Target, a tetrapod Vav-like proto-oncogene protein or one domain of it: MEVWRQCAHWLVAARVLPAGHRASSPGGQVWDLAQALRDGVLLCHLLNALLPRAVPPRDICPRPQMSQFLCLRNIRTFLTACADKFGLPKHRLFGAFDLFDVQDFGKVIETLSTLSWTPIAQSKGFTPFPSEDSVGDDDIYSGLSDLIECRCRIFPSIHGQWFRGQVKHIKVAASEGLFWVTEKKAFKGLV

Starting design, a 64-residue minibinder: NDDDSPEGQLLRAILDALARIAPEHYPEFRAFVARNRARGLSASDQIGRLLFLAEERGVPVEKV

Modelled complex:
Amino acid sequence: MEVWRQCAHWLVAARVLPAGHRASSPGGQVWDLAQALRDGVLLCHLLNALLPRAVPPRDICPRPQMSQFLCLRNIRTFLTACADKFGLPKHRLFGAFDLFDVQDFGKVIETLSTLSWTPIAQSKGFTPFPSEDSVGDDDIYSGLSDLIECRCRIFPSIHGQWFRGQVKHIKVAASEGLFWVTEKKAFKGLV
Amino acid sequence: NDDDSPEGQLLRAILDALARIAPEHYPEFRAFVARNRARGLSASDQIGRLLFLAEERGVPVEKV
Repeated sequence: MEVWRQCAHWLVAARVLPAGHRASSPGGQVWDLAQALRDGVLLCHLLNALLPRAVPPRDICPRPQMSQFLCLRNIRTFLTACADKFGLPKHRLFGAFDLFDVQDFGKVIETLSTLSWTPIAQSKGFTPFPSEDSVGDDDIYSGLSDLIECRCRIFPSIHGQWFRGQVKHIKVAASEGLFWVTEKKAFKGLV
Repeated sequence: NDDDSPEGQLLRAILDALARIAPEHYPEFRAFVARNRARGLSASDQIGRLLFLAEERGVPVEKV
């Protein structure tokens, strides 16, 4: 079983993904997992499932919708708590754009795998991934070729759902224009 | 063209403000926008990303 599929099953076991989520089904694609994680909400909830109050609710934007800024802030909140509360070293942490822009989804899986092996996560009784019995058959990047190939092509045009999501993010970025038009007034106050 | 759009004008206004507020990071902000433009990202795709990077560098970013 590919490591990203084991990751999806681990997220279902942690009740972060609902049972029967497409990313965890045999017919699921890696895009289903990447899209599910992209806004950072589930990742923050994962940490709280593993360690109660690891991420205070005030630090999570629960419905960032199409705001790229709020999605990226959630991802940063997740990464910061991975380091500060779970002790993950910096070299095991993905960069926010590895997830948000799919620049290196294998690094995202590496971070989640490392998280699954922490004493905190294992104390919850969830089997970490990849399983030791399957080590050597697949690496972290097995089954990620569609994402890697998309990254090597014109990024927004390669997958229609991500591109349509980017079009929605453009409209939310125009809505973020309302958001940072207000912050432009705040910048004027600082000048 | 994209640079003349309301989003393009606002991206430039944010960069100009960042040059005043965080001059020590401004070369990085310019390089970031230039790289994203070379990747084909529009101005509207860059505003939220630039605000995120600025917040990473200690610039306060708040809703009103």

The site combines a helical surface with a nearby loop bearing the target's Phe155. On that surface, the target's Phe69, Leu72, Ala96, Phe97 and Phe100 lie among polar Gln68, Arg73, Arg76 and Asp101. The binder meets it mainly through helices 2 and 3. All structures and binding effects here are computed predictions, not laboratory measurements.

## Variant 1

The substitutions are I21L, R35K and N36F. The binder's Ile21 grazes the target's Leu190, while Arg35 and Asn36, in helix 2, have no steady partner. Could you kindly advise me whether these changes weaken or strengthen the modelled grip?

Prediction: They strengthen it. The binder adopts a different pose, with Phe36 against the target's Phe97 and neither Leu21 nor Lys35 in steady contact. The aromatic pairing may help, though its contribution is not isolated. This becomes the parent sequence, the design that is edited next.

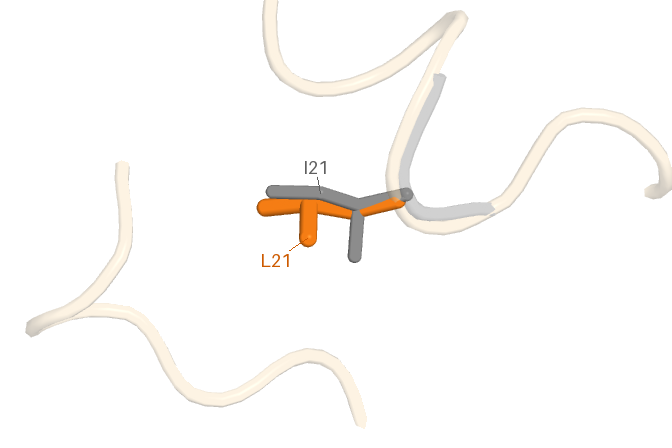
I21L, with the old binder overlaid on the new pose and no target residue near enough to draw; close-ups show old side chains gray, new ones orange and target residues blue. Dashes in these pictures mark polar contacts in a single prediction; the text counts only contacts that most of the models share.

## Variant 2

This variant combines R39W, R49Y and F52L. The binder's Arg39 rests on the target's Phe155. In helix 3, Arg49 forms a salt bridge with Asp101, hydrogen-bonds to Gln68 and lies against Phe97 and Phe100, near the like-charged Arg38. Phe52 nestles among the target's Leu72, Arg73, Arg76, Ala96 and Phe97. I hope you don't mind my asking, but do these substitutions reduce the predicted hold?

Prediction: Yes, greatly. No reliable pose emerges. Tyrosine cannot form the salt bridge, and leucine probably fills less of the pocket.

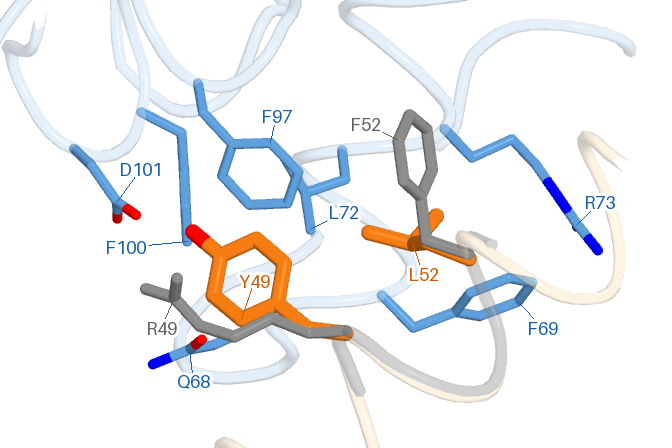
R49Y and F52L on the earlier pose, with target residues including Phe97 and Asp101.

## Variant 3

F36L replaces the binder's ring against the target's Phe97, and E56L replaces a helix 3 residue that brushes Arg76. Weaker or stronger: the modelled binding with both?

Prediction: Much weaker. The binder's placement becomes uncertain. Losing an aromatic contact or a negative charge near the target's arginine could each be responsible.

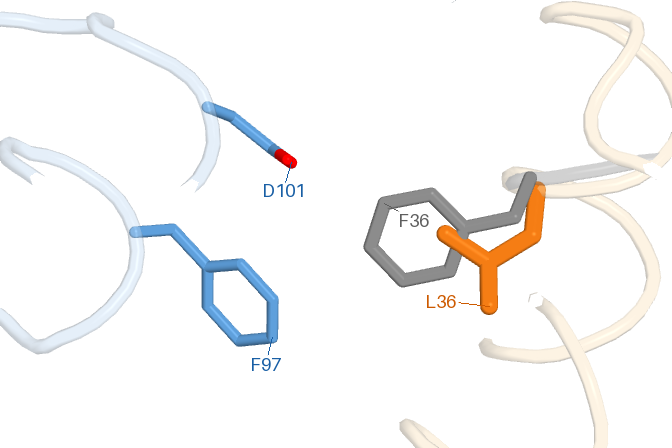
F36L on the earlier pose, with the target's Phe97 and Asp101.

## Variant 4

L51K and E56H both fall in helix 3, where the binder's Leu51 leans on the target's Phe69 and Glu56 lightly meets Arg76. We would like to know, if possible, whether this variant is a predicted downgrade from the parent sequence.

Prediction: Yes, a large one, with no dependable binding arrangement. Lysine likely suits the phenylalanine poorly, and both changes make the binder less negative near the target's arginines.

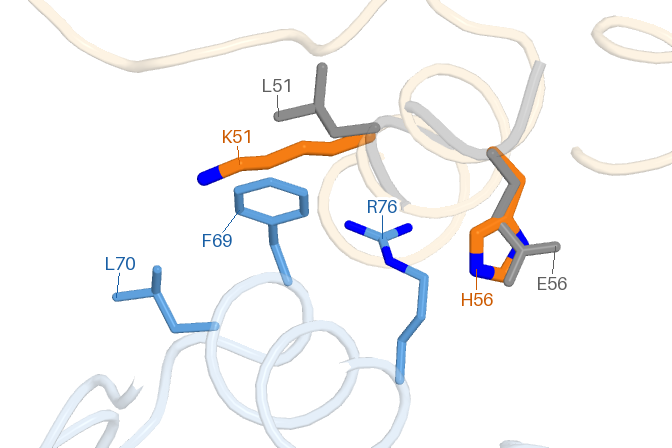
E56H and L51K on the earlier pose, with the target's Phe69, Leu70 and Arg76.

## Variant 5

L10R changes a helix 1 residue with no steady target contact, and R39K changes the one resting on the target's Phe155. What do they do to predicted binding?

Prediction: They strengthen it. Arg10 stays off the interface, and Lys39 only skims the target's Ile158 and Gln161, so the contacts do not explain the gain. Both substitutions enter the parent sequence.

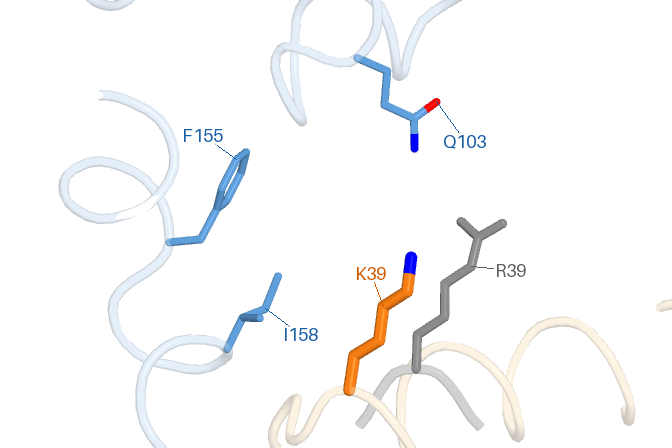
R39K with the target's Gln103, Phe155 and Ile158.

## Variant 6

G40H alters a binder loop residue that grazes the target's Ser157 and Gln161, while L51D alters the leucine on Phe69. Could you kindly advise me whether the pair weakens or strengthens the computed grip?

Prediction: It weakens it sharply, and the binder finds no convincing position. Aspartate is a poor partner for a hydrophobic ring, and histidine may strain a loop that had a flexible glycine.

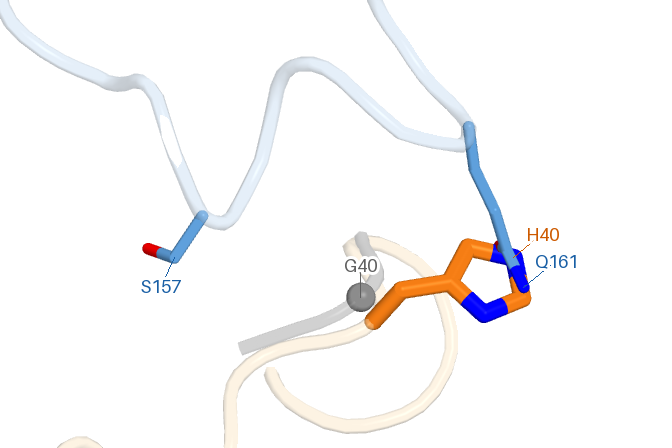
G40H on the earlier pose, with the target's Ser157 and Gln161.

## Variant 7

The substitutions are G40A, L41M and L51A. In the binder's loop, Gly40 skims the target's Ser157 and Gln161, and Leu41 has no steady partner; Leu51 meets Phe69. I hope you don't mind my asking, but is the modelled hold reduced?

Prediction: Yes, heavily. This is despite Ala40 reaching the target's Phe155, Met41 reaching Pro156 and Glu56 settling against Arg76. Ala51 still touches Phe69 but probably covers less of it, and the binder's Phe52 loses a hydrogen bond from its backbone to Arg76.

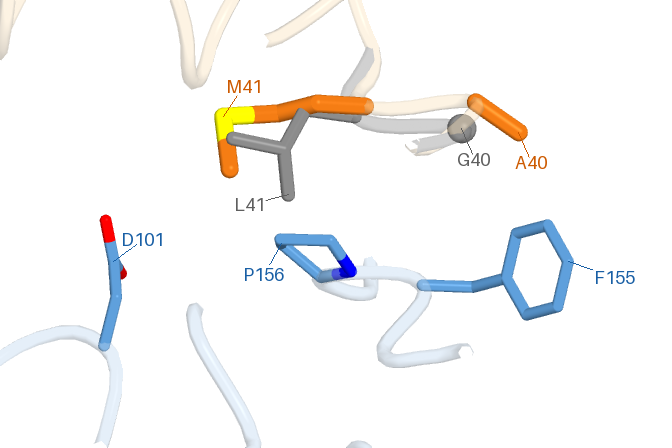
L41M and G40A, with the old binder overlaid on the new pose, beside the target's Asp101, Phe155 and Pro156.

## Variant 8

L41D changes the loop leucine, which lacks steady contact. R49F changes the arginine that engages the target's Gln68, Phe97, Phe100 and Asp101. Weaker or stronger: the predicted binding with these two?

Prediction: Far weaker, with no trustworthy pose. A ring might suit the target's phenylalanines, but it cannot supply arginine's bonds to Gln68 and Asp101. Asp41 may share the blame.

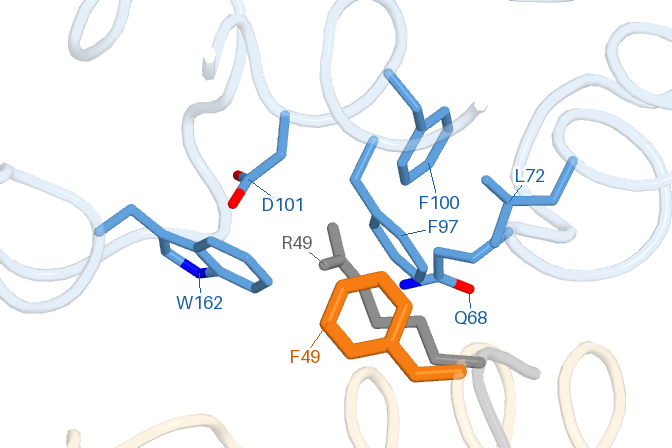
R49F with target residues including Gln68, Phe97, Phe100 and Asp101.

## Variant 9

D45V and F52D lie in helix 3. The binder's Asp45 touches and hydrogen-bonds to the target's Gln68, and Phe52 fills the pocket by Leu72 and Phe97. We would like to know, if possible, whether to expect a downgrade from the parent sequence.

Prediction: Yes, a severe one. The model cannot place the binder with confidence. Valine's side chain cannot hydrogen-bond, and aspartate likely leaves the hydrophobic pocket unfilled, despite the arginines at its rim.

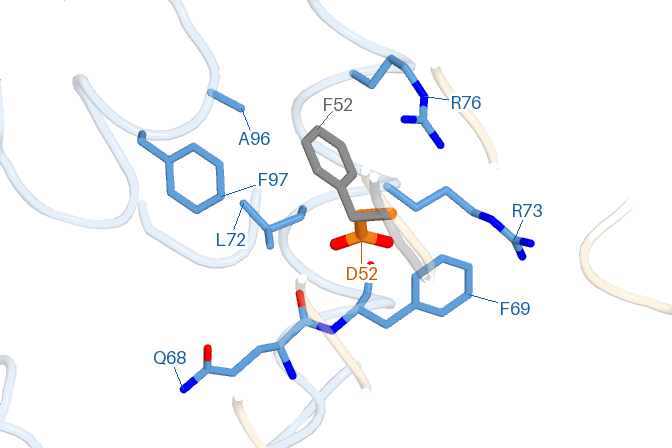
F52D on the earlier pose, with target residues including Leu72, Arg76 and Phe97.

## Variant 10

This variant carries K39V, R49H and E55L. The binder's Lys39 brushes the target's Ile158 and Gln161, and Arg49 pairs with Asp101. Glu55, in helix 3, lies against Phe69 and forms salt bridges with Arg73 and Arg76. What happens to modelled binding?

Prediction: It weakens greatly, leaving the pose unresolved. Histidine is short and mostly neutral, and leucine is uncharged, so charge pairing probably fails at both positions.

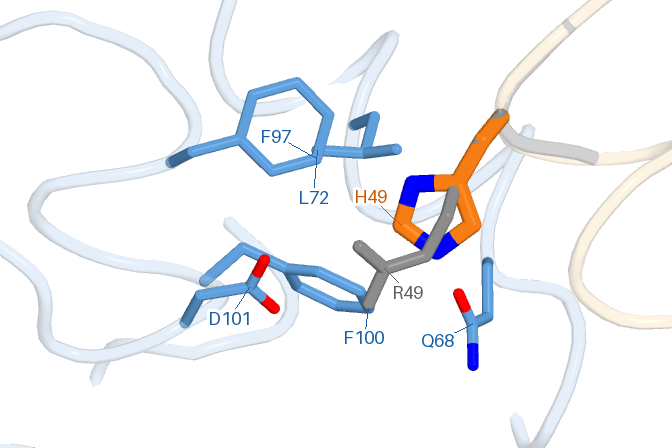
R49H on the earlier pose, with target residues including Gln68, Phe97 and Asp101.

## Variant 11

L41M alters the loop residue without a steady partner, and F52M alters the ring among the target's Leu72, Arg73, Arg76, Ala96 and Phe97. Could you kindly advise me whether they weaken or strengthen the predicted grip?

Prediction: They weaken it greatly. Met41 gains the target's Ile158, but Met52 keeps only Leu72 and Phe97, and the binder's Glu55 loses its salt bridge to Arg76. Hydrophobicity alone seems insufficient: the broad ring may also hold that arginine in place.

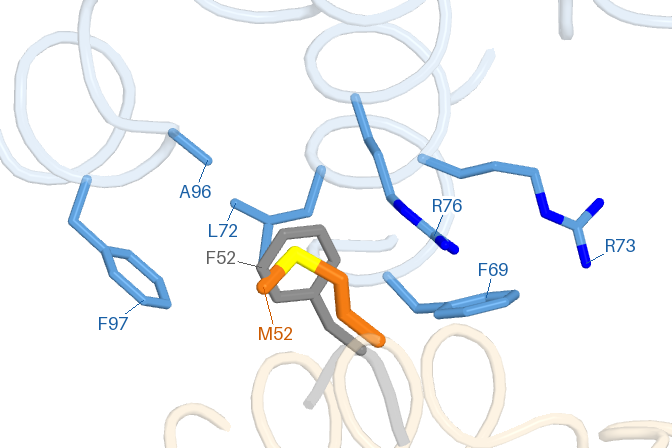
F52M with target residues including Leu72, Arg76 and Phe97.

## Variant 12

The substitutions are K39R, S42P and Q46R. The binder's Lys39 grazes the target's Ile158 and Gln161, while Ser42 in the loop and Gln46 in helix 3 make no steady contact. I hope you don't mind my asking, but do they reduce the computed hold?

Prediction: No, it becomes firmer. Arg39 lies on the target's Phe155 and hydrogen-bonds through its backbone to Ser157, and the binder's Phe52 gains Phe69. Pro42 and Arg46 have no steady partners, though proline may stiffen the loop helpfully. All three join the parent sequence.

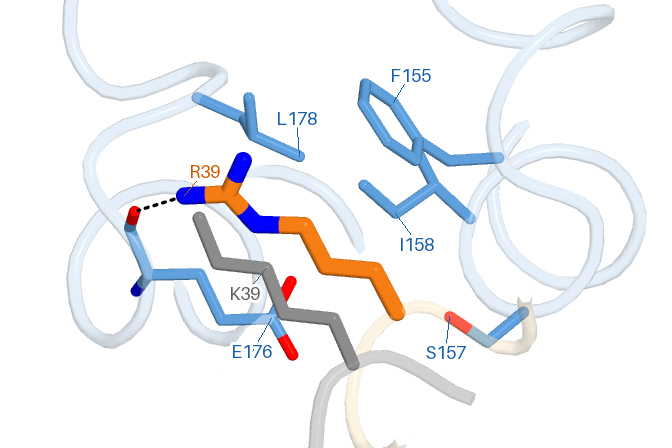
K39R with target residues including Phe155, Ser157 and Ile158.

## Variant 13

R39K replaces the binder residue engaging the target's Phe155 and Ser157, and D45Q replaces the one bonded to Gln68. Weaker or stronger: the modelled binding with this pair?

Prediction: Neither. Lys39 and Gln45 preserve those contacts, although the binder's Phe52 loses Phe69. Backbone bonds do not require arginine, and glutamine can hydrogen-bond in aspartate's place, which plausibly explains the tolerance. The parent sequence is retained.

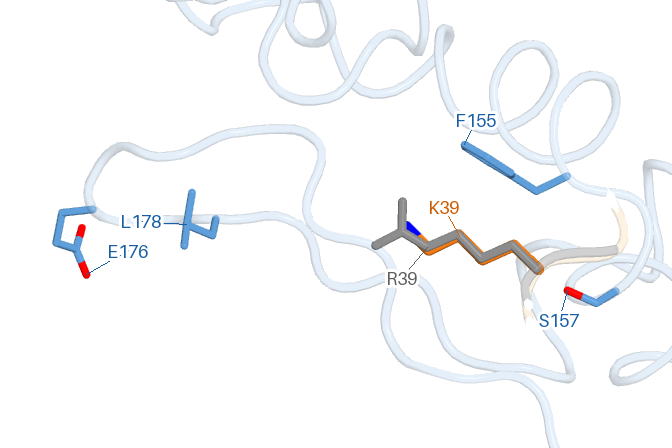
R39K with the target's Phe155, Ser157, Glu176 and Leu178.

## Variant 14

Here R39K accompanies L51V and E55Y. The binder's Arg39 meets the target's Phe155 and Ser157, Leu51 covers Phe69, and Glu55 touches Phe69 while bridging Arg73 and Arg76. We would like to know, if possible, whether this is a predicted downgrade.

Prediction: Yes, a major one. The pose shifts and Lys39 loses steady contact. Val51 touches the target's Phe69 and Trp180, and Tyr55 touches Phe69 and Arg73, but the salt bridges and Phe52's backbone bond to Arg76 disappear. Since R39K was tolerated before, the helix 3 changes are likelier causes.

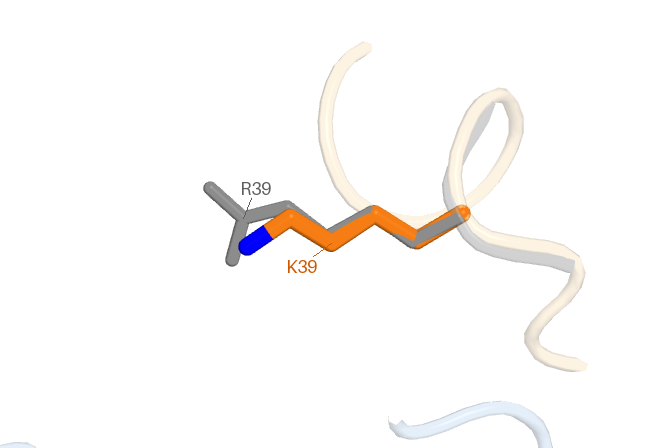
R39K, with the old binder overlaid on the new pose and no target residue near enough to draw.

## Variant 15

F36I replaces a binder ring that now rests on the target's Phe155, and E55D replaces the glutamate bridging Arg73 and Arg76. What do they do to predicted binding?

Prediction: They weaken it greatly. In a shifted pose, Ile36 has no steady contact, and Asp55 keeps the target's Phe69 and Arg76 but not Arg73, probably for lack of reach. The binder's Arg39 also loses a backbone bond to Ser157, and Phe52 loses Phe69 and its bond to Arg76.

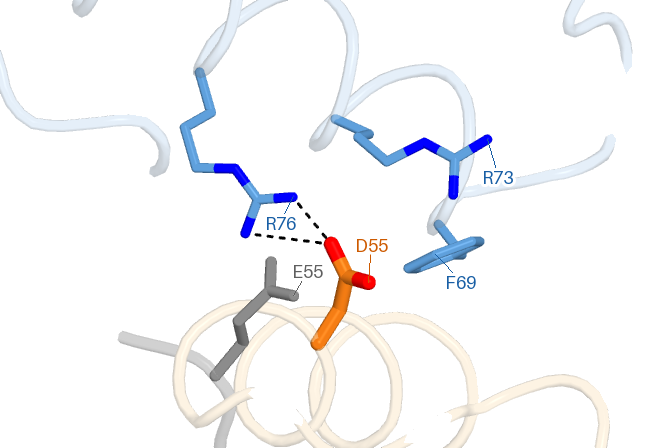
E55D with the target's Phe69, Arg73 and Arg76.

## Variant 16

G48D changes a helix 3 glycine that skims the target's Phe69, and E55Y changes the partner of Arg73 and Arg76. Could you kindly advise me whether they weaken or strengthen the modelled grip?

Prediction: They weaken it. Asp48 hydrogen-bonds to the backbone of the target's Gln68 and Phe69, and Tyr55 lies against Phe69 and Arg73. These contacts apparently cannot repay the lost salt bridges, along with the backbone bonds lost from the binder's Arg39 to Ser157 and Phe52 to Arg76.

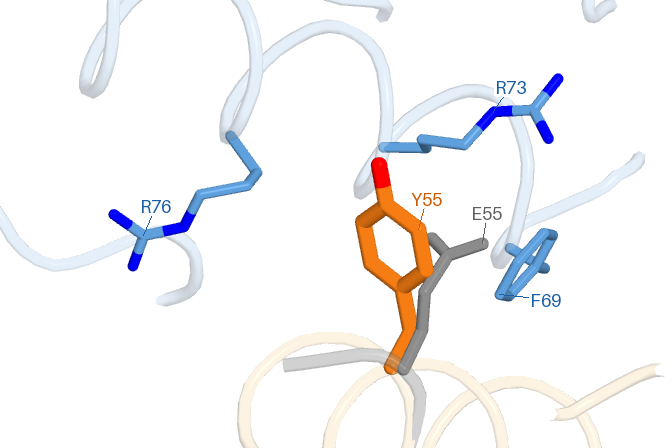
E55Y with the target's Phe69, Arg73 and Arg76.

## What the target wants

The best design is variant 12: NDDDSPEGQRLRAILDALARLAPEHYPEFRAFVAKFRARGLPASDRIGRLLFLAEERGVPVEKV

It differs from the start by L10R, I21L, R35K, N36F, S42P and Q46R. Its predicted binding is far better, and its interface is modelled with confidence.

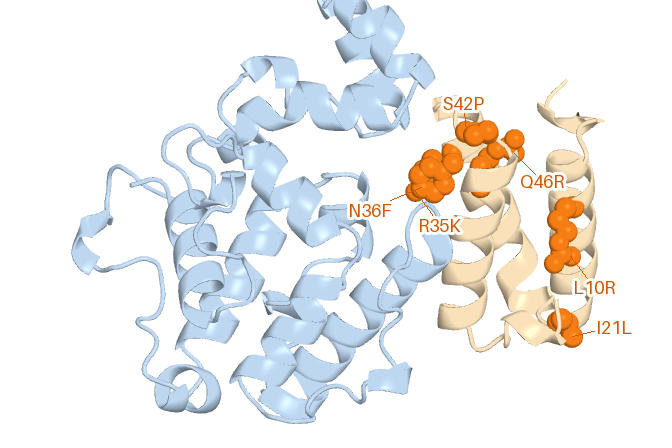
The whole final complex, target pale blue and binder pale orange, with side chains that differ from the start as orange spheres.

Because substitutions always came in groups, each position's preference is an inference. The predictions favor keeping the core of the binder's helix 3: aromatic Phe52 in the pocket by the target's Leu72, Ala96 and Phe97; long, positive Arg49 for Asp101 and Gln68; long, negative Glu55 for Arg73 and Arg76; and hydrophobic Leu51 on Phe69. Glu56 adds a salt bridge to Arg76.

Around that core, they favor phenylalanines at binder positions 32 and 36 against the target's Phe97 and Phe155, arginine or lysine at 39 beside Phe155 and Ser157, and a hydrogen-bonding aspartate or glutamine at 45 for Gln68. They disfavor removing the rings at 36 and 52, shrinking or charging position 51, and giving up the charge or reach of 49 and 55, even in exchange for new contacts nearby.